# Side-chain changes in a minibinder against a barstar family protein

The target was a barstar family protein from Streptomycetaceae, and the sequence used may represent a single domain of it. The binder was a helical minibinder of 91 residues.

Target sequence: MTHPSPPERLLAVARWDLLPGHPWAGLAATPAGDVRRVAVDGQRCRTKADLLTTWAQALAFPGYFGHNWDAFEECLGDVLHPAGDPDRPSARLLVVVTDADALLADAPGAELTTLLRILDAAAVDHLLAVLFAARDPSATEYRLRAAARAL

Starting binder sequence: GYSSDELSDILKGILMSDDLPKMVADFAAKEGKKLAKASPEDAVKLISKFADKVIDNYAEKNGLAKGLTPEEREQIRPTLVNVLAFMLAGN

The two are predicted to dock like this:
Amino acid sequence: MTHPSPPERLLAVARWDLLPGHPWAGLAATPAGDVRRVAVDGQRCRTKADLLTTWAQALAFPGYFGHNWDAFEECLGDVLHPAGDPDRPSARLLVVVTDADALLADAPGAELTTLLRILDAAAVDHLLAVLFAARDPSATEYRLRAAARAL
Amino acid sequence: GYSSDELSDILKGILMSDDLPKMVADFAAKEGKKLAKASPEDAVKLISKFADKVIDNYAEKNGLAKGLTPEEREQIRPTLVNVLAFMLAGN
């Protein structure tokens, strides 16, 4: 019934715990479709520019991608709805961010907050899950939760 | 035993394994009706048993000596269960 708040839904930190989830009601008898699985190296995402380039490559964004947050949000939406029909998702996406300790570590905190806002918006209808795997899970979880509270 | 860094790599390997989509599809085909009727608590139990099979399959194919100890397995099982639930969830 109750779904988690945006920060709780997004944060999965690699002490092997996902944030407390709500019960999975109505699991389908068969999968609705395959989940596309993508790994992203957080060490290649230390700055906004590096993150945008790395995620664009991992998610196969088109060559006209503009390398800004608005373009990122639009292209992520297109990955999840490639036919342009928001009522018919064509793919569900699991992103595994490895070395998440480094994710936007060389960027202002506001950039991390912007990333989390975009990911949370995309995750609302169970289309996206992001796992943040970290070498120091406690410090990374603290940083992610601090950024998420600014949402 | 495995360090936290090594367990993180094992979990990544499991989640990115070429075998995983077929294992999820086979589980859904075999257990999907039971899963759809289950309470949330019973669904987690079913998915937890499936997660153990996923871990065992990965350990066997990748030459992990005697697999993971119960303590090591517990460090990755909760995260794996949530990802498997995500992969099994309907649209």

The site combined strands of the target, bearing R37, R92, L94 and L131, with loops bearing W16, W24, H126 and R135. The starting binder met it mainly through helices 1 and 4. All structures and outcomes here were computed predictions, untested by experiment. Each mutant was compared with the baseline, the best design up to that point, and every changed position belongs to the binder.

1. A to W at position 36 weakened predicted binding. In helix 2, the alanine had only grazed target L27, whereas the tryptophan lay against target W24, L27 and A28, and the binder shifted. The large ring may have gained its contacts at the cost of a poorer fit overall. The starting design remained the baseline.

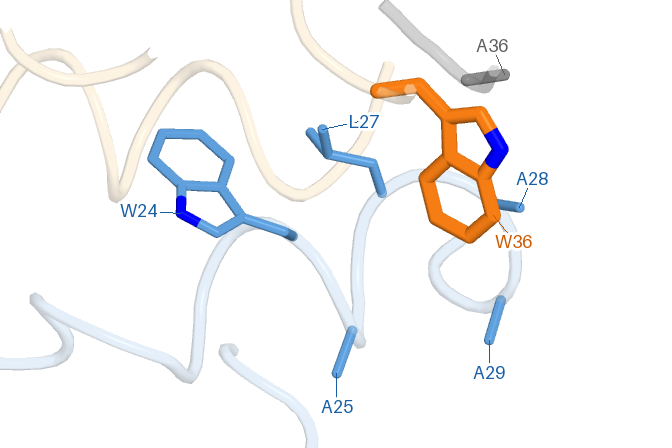
A to W at position 36, with the old side chain in gray, the new one in orange, and target residues including W24, L27 and A28 in blue. In every panel, a dashed line is a polar contact in that particular model; some don't hold up in repeat predictions, and the text doesn't count them.

2. Carrying N to L at position 82 and A to W at position 85, the binder formed a far weaker predicted interaction than the baseline. In helix 4, position 82 gave up packing against target L18 and only brushed A12 and W24. Position 85 moved from target W24 to L27 and A28 as the pose shifted. Crowding by the tryptophan was a plausible cause, although the two effects could not be separated. Neither change was kept.

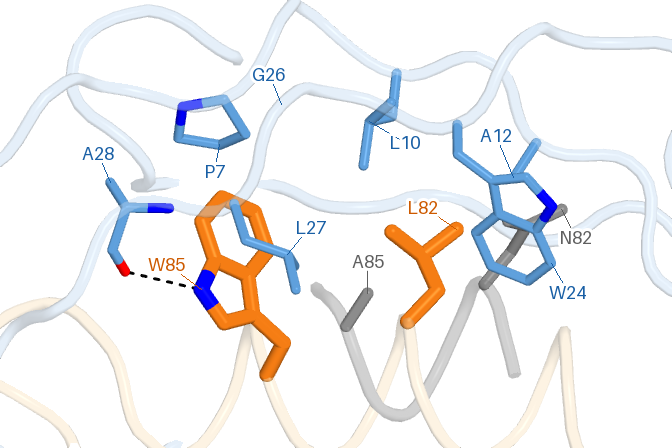
N to L at position 82 and A to W at position 85, with target A12, W24, L27 and A28.

3. Introducing T to F at position 79 gave no appreciable shift in predicted binding. This helix 4 threonine had hydrogen-bonded to the backbone of target W16 and rested against W16, L18 and L131. Phenylalanine, which has no hydroxyl, retained only the L131 contact. Either the lost interactions mattered little or the larger nonpolar surface made up for them. Threonine stayed.

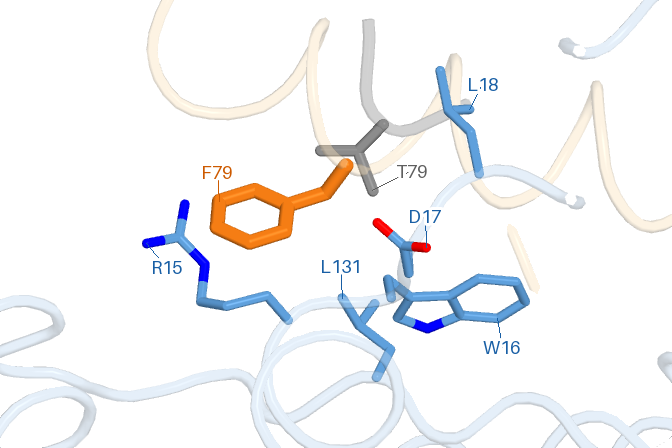
T to F at position 79, with target W16, L18 and L131.

4. L to F at position 7 strengthened predicted binding. The leucine, in helix 1, had leaned on target W16, yet the phenylalanine had no lasting contact with the target. The binder shifted, so that its S4 met target R135, its S8 hydrogen-bonded to the backbone of target A134, and its L11 reached target L131, while its M87 left target V35. The benefit therefore seemed indirect, perhaps a better seating of helix 1. This mutant became the baseline.

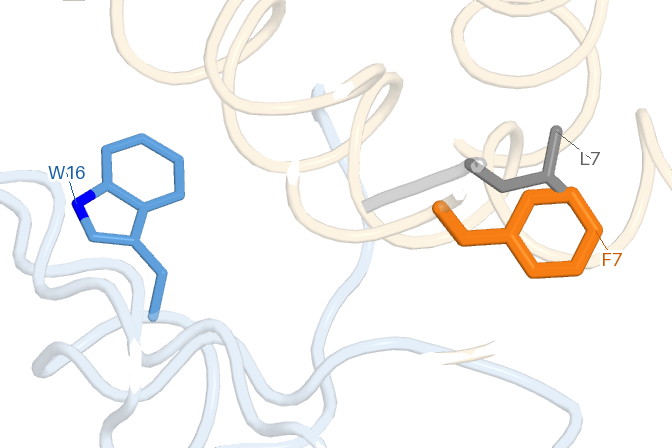
L to F at position 7, with target W16.

5. With N to Q at position 82 and A to Q at position 89, the modelled interaction was stronger than that of the baseline. Position 82 went from brushing target D17 to having no stable partner. Position 89, in the terminal loop, kept its backbone hydrogen bond to target R92 and exchanged contact with target W16 for packing and a hydrogen bond with H126. Elsewhere, binder V44 met target W24, and binder S8 lost its hydrogen bond. Glutamine's reach and amide group suit a histidine partner, but neither change was tested alone. Both were carried forward.

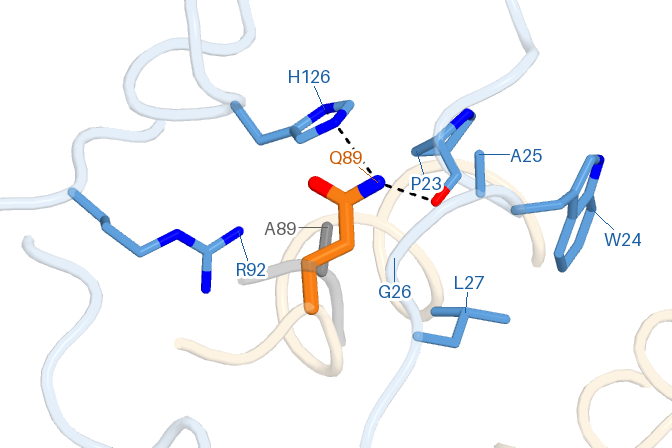
A to Q at position 89, with target W24, R92 and H126.

6. Introducing A to L at position 36 and M to R at position 87 brought a steep decline in predicted binding. In the baseline, these positions rested against target A28 and V35, respectively. The mutant could not be placed reliably on the target, so it offered no contacts to interpret. Extra bulk at position 36, or positive charge near target R37 and R92, might have been responsible. Both changes were dropped.

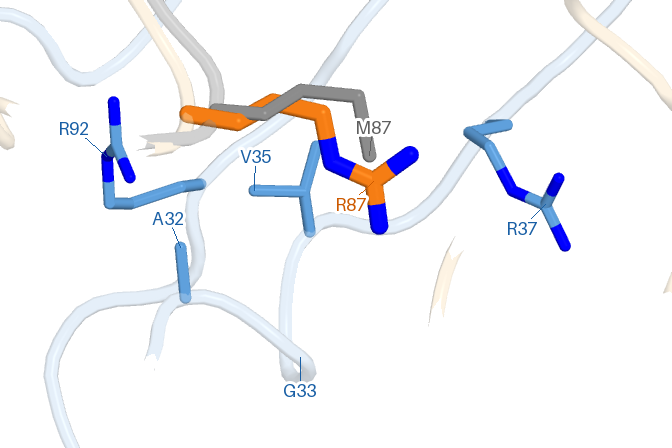
M to R at position 87, overlaid on the baseline pose, with target V35, R37 and R92.

7. D to E at position 5, together with Q to V at position 89, weakened predicted binding. Glutamate preserved the packing and salt bridge with target R135. Valine kept the backbone hydrogen bond to target R92 and still touched H126, but its hydrocarbon side chain could not hydrogen-bond to the histidine. That loss was the likelier explanation, even though binder S8 regained its bond to target A134. The baseline stood.

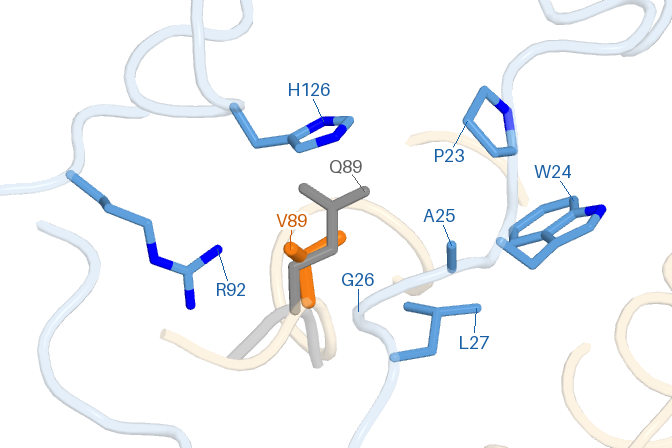
Q to V at position 89, with target R92 and H126.

8. Carrying V to A at position 44 and P to D at position 78, the binder roughly matched the baseline in predicted affinity. The smaller alanine in helix 3 still reached target W24, and position 78 made no persistent contact as either residue. Binder F86 picked up target V35, and binder Q89 hydrogen-bonded to the backbone of target A25, without evident benefit. Neither change was retained.

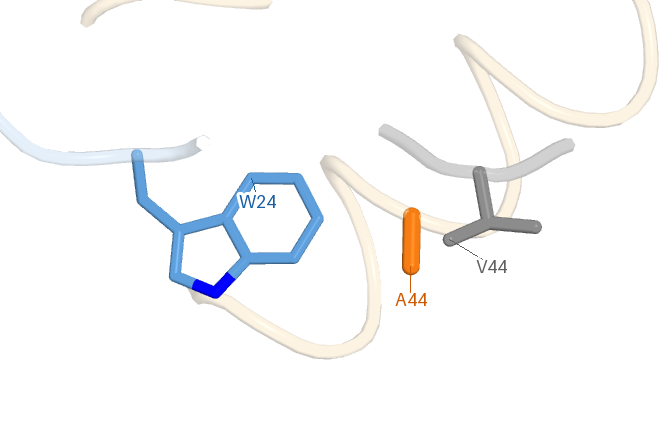
V to A at position 44, with target W24.

9. Introducing A to F at position 85 produced a decline in predicted binding. Alanine had sat against target W24, and phenylalanine spread across target W16, L18 and W24. The binder moved, however, and its V44 lost contact with W24. An aromatic ring suited this hydrophobic patch chemically but apparently needed more room than the pose allowed. Alanine was kept.

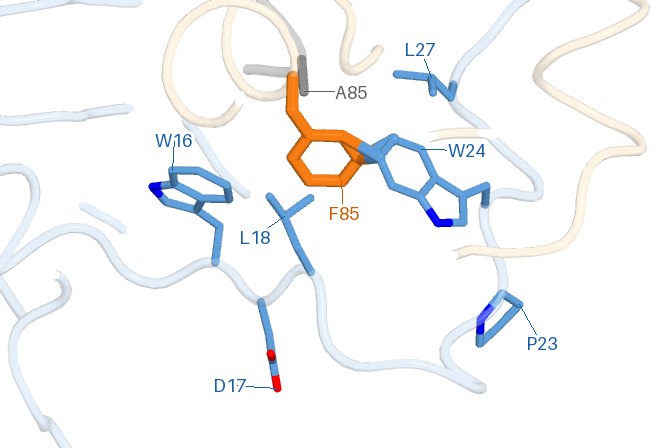
A to F at position 85, with target W16, L18 and W24.

10. Q to N at position 82, combined with Q to E at position 89, weakened predicted binding. The restored asparagine made only glancing contacts with target P7, W16, D17 and L19. Glutamate kept the hydrogen bonds to target R92 and H126 and added a salt bridge to R92 and packing against L27. These contacts did not explain the decline, although the cost of stripping water from a charged group may have contributed. Both glutamines stayed.

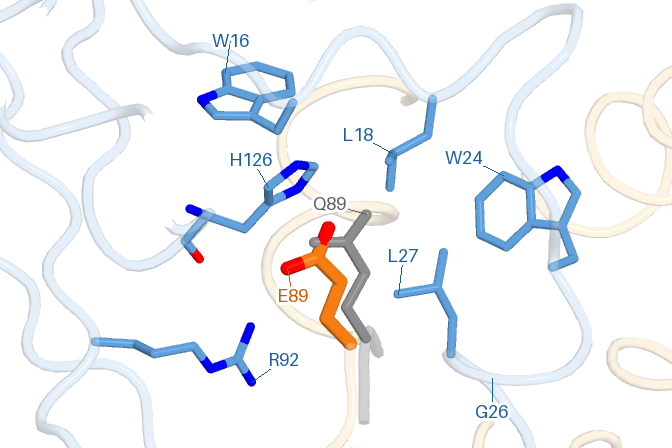
Q to E at position 89, with target L27, R92 and H126.

11. With K to V at position 12 and L to V at position 15, the binder formed a stronger predicted interaction than the baseline. In helix 1, position 12 added target V96 to its contact with T98. Position 15 moved from target V96 to L131 and kept its backbone hydrogen bond to R37. In the shifted pose, binder M16 traded target V38 for V96 and binder F86 gained target V35, while binder V44 and V83 left target W24 and L94, respectively. Compact nonpolar side chains probably fitted these hydrophobic strands well. The pair shared the credit and entered the baseline.

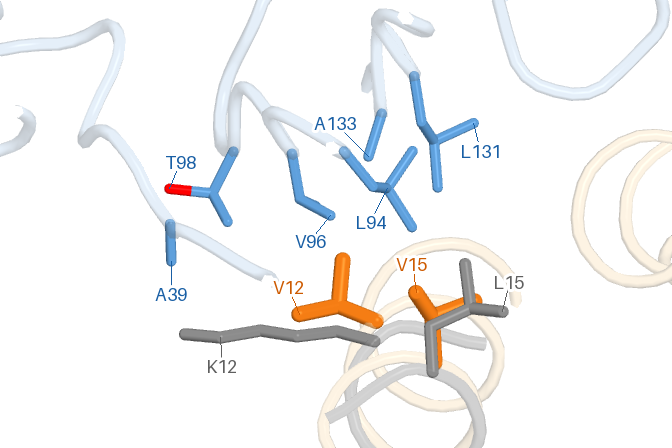
K to V at position 12 and L to V at position 15, with target V96, T98 and L131.

12. Introducing L to V at position 11 gave essentially no shift in computed binding. Leucine had packed against target L131, which the shorter valine scarcely reached. The contact seemed dispensable, possibly because binder V15 also covered that residue. Leucine remained in the baseline.

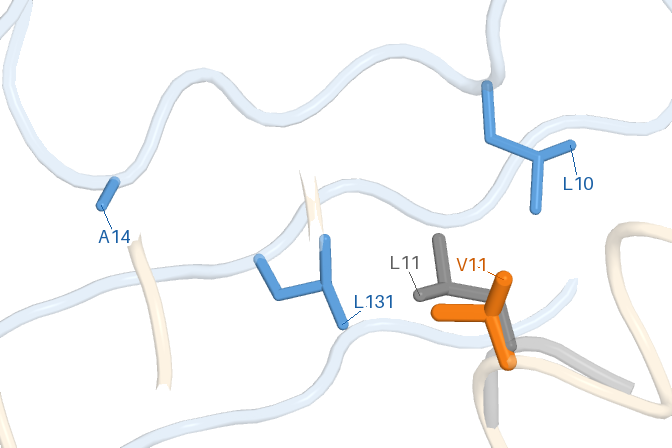
L to V at position 11, with target L10, A14 and L131.

13. T to M at position 79 and L to S at position 88 left predicted binding about the same. Methionine settled against target L131, where threonine had by now only skimmed target V13, W16 and L131. Position 88 stayed at the margin, lightly touching target L27 and, as serine, A32 as well. The pose shifted without a net gain, and neither change was adopted.

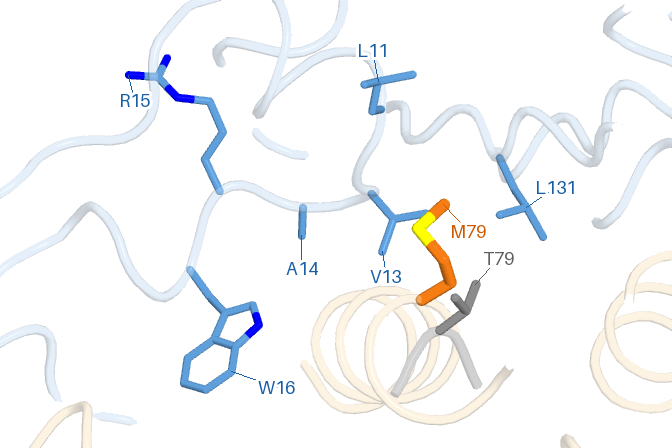
T to M at position 79, with target V13, W16 and L131.

14. Carrying A to L at position 85 and M to R at position 87, the binder formed a far weaker modelled interaction than the baseline. Leucine maintained the contact with target W24. Methionine had lain loosely beside target V35, R37 and R92, and arginine now brought a positive charge close to R37. Repulsion was a reasonable inference, consistent with mutant 6, although the arginine was never tested alone. Both changes were discarded.

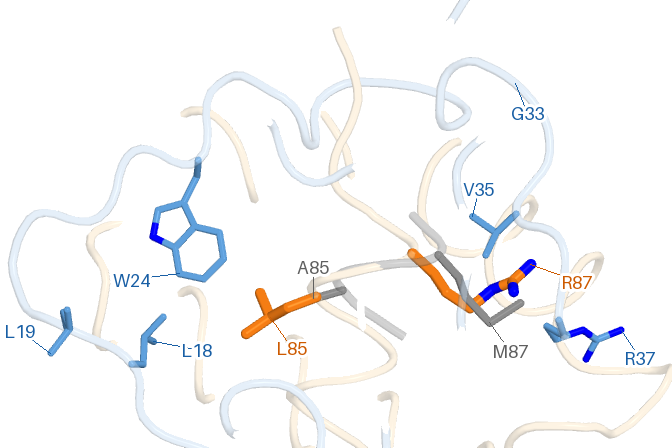
A to L at position 85 and M to R at position 87, with target W24, V35 and R37.

15. Introducing A to I at position 85 brought no clear shift in predicted binding. Isoleucine kept target W24 and added L19, while binder L88 settled against target L27. The position could thus accept a larger aliphatic side chain, which cast further suspicion on the arginine in mutant 14. The baseline kept its alanine.

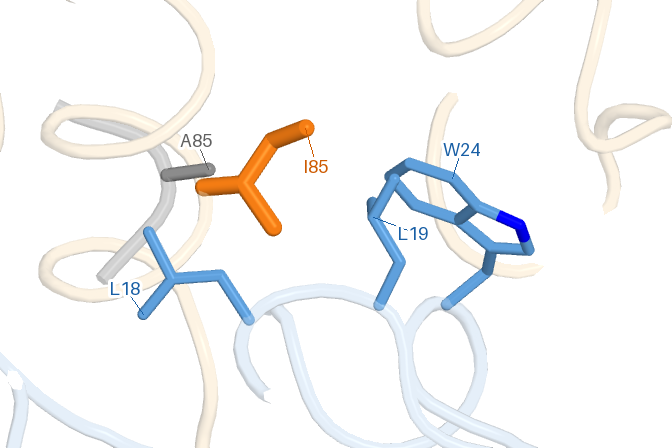
A to I at position 85, with target L18, L19 and W24.

16. S to E at position 8 and M to R at position 16 weakened predicted binding. Serine had lightly touched target A133 and A134. Glutamate packed against A133 and hydrogen-bonded to the backbone of target D99, but also approached that residue's negative charge. Arginine replaced methionine's contacts with target R37 and V96 by packing against A39, and the pose shifted. Repulsion, lost nonpolar packing or both could have caused the decline. Neither change was kept.

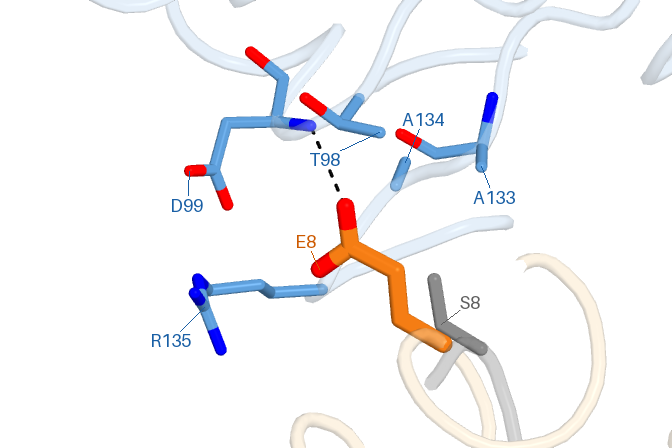
S to E at position 8, with target D99, A133 and A134.

The best design overall was mutant 11, with a confidently modelled interface and far stronger predicted binding than the start. It carried L to F at position 7, K to V at position 12, L to V at position 15, N to Q at position 82 and A to Q at position 89.

Final binder sequence: GYSSDEFSDILVGIVMSDDLPKMVADFAAKEGKKLAKASPEDAVKLISKFADKVIDNYAEKNGLAKGLTPEEREQIRPTLVQVLAFMLQGN

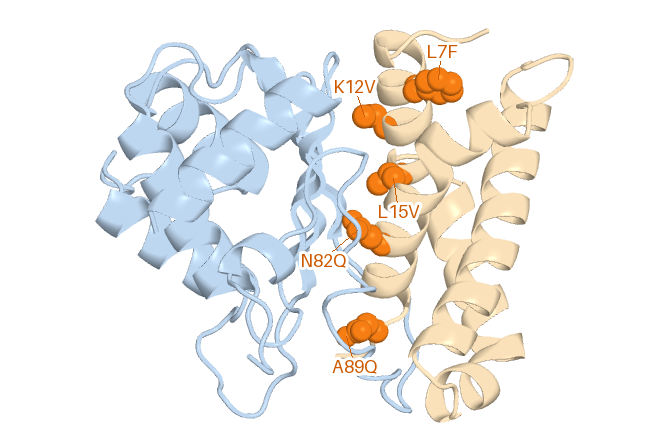
The final complex, with the target in pale blue, the binder in pale orange, and side chains that differ from the start as orange spheres.

Along helix 1, the predictions favored a nonpolar face against target V96, T98 and L131, with valines at positions 12 and 15 and methionine at 16. Phenylalanine at 7 appeared to help indirectly. An acidic residue at 5 paired with target R135, while positions 15 and 17 made backbone hydrogen bonds to target R37, against which binder P21 also rested.

Around helix 4, the predictions favored glutamines at positions 82 and 89 as a pair. In the final model, the first lay against target W16 and L18, and the second met target W24 and H126 with a backbone hydrogen bond to R92. Alanine or isoleucine at 85 suited target W24, which binder A43 and I47 also touched. Binder F86, never varied, lay among target V35, R92 to L94 and L127 to A129. Positions 11, 44, 78, 79 and 88 tolerated the replacements tried.

The predictions disfavored tryptophan at 36 and aromatic rings at 85, even when these added contacts. On the less certain evidence of paired changes, they also argued against valine or glutamate at 89, arginine at 16, and like charges facing the target, as with arginine at 87 beside target R37 or glutamate at 8 beside target D99.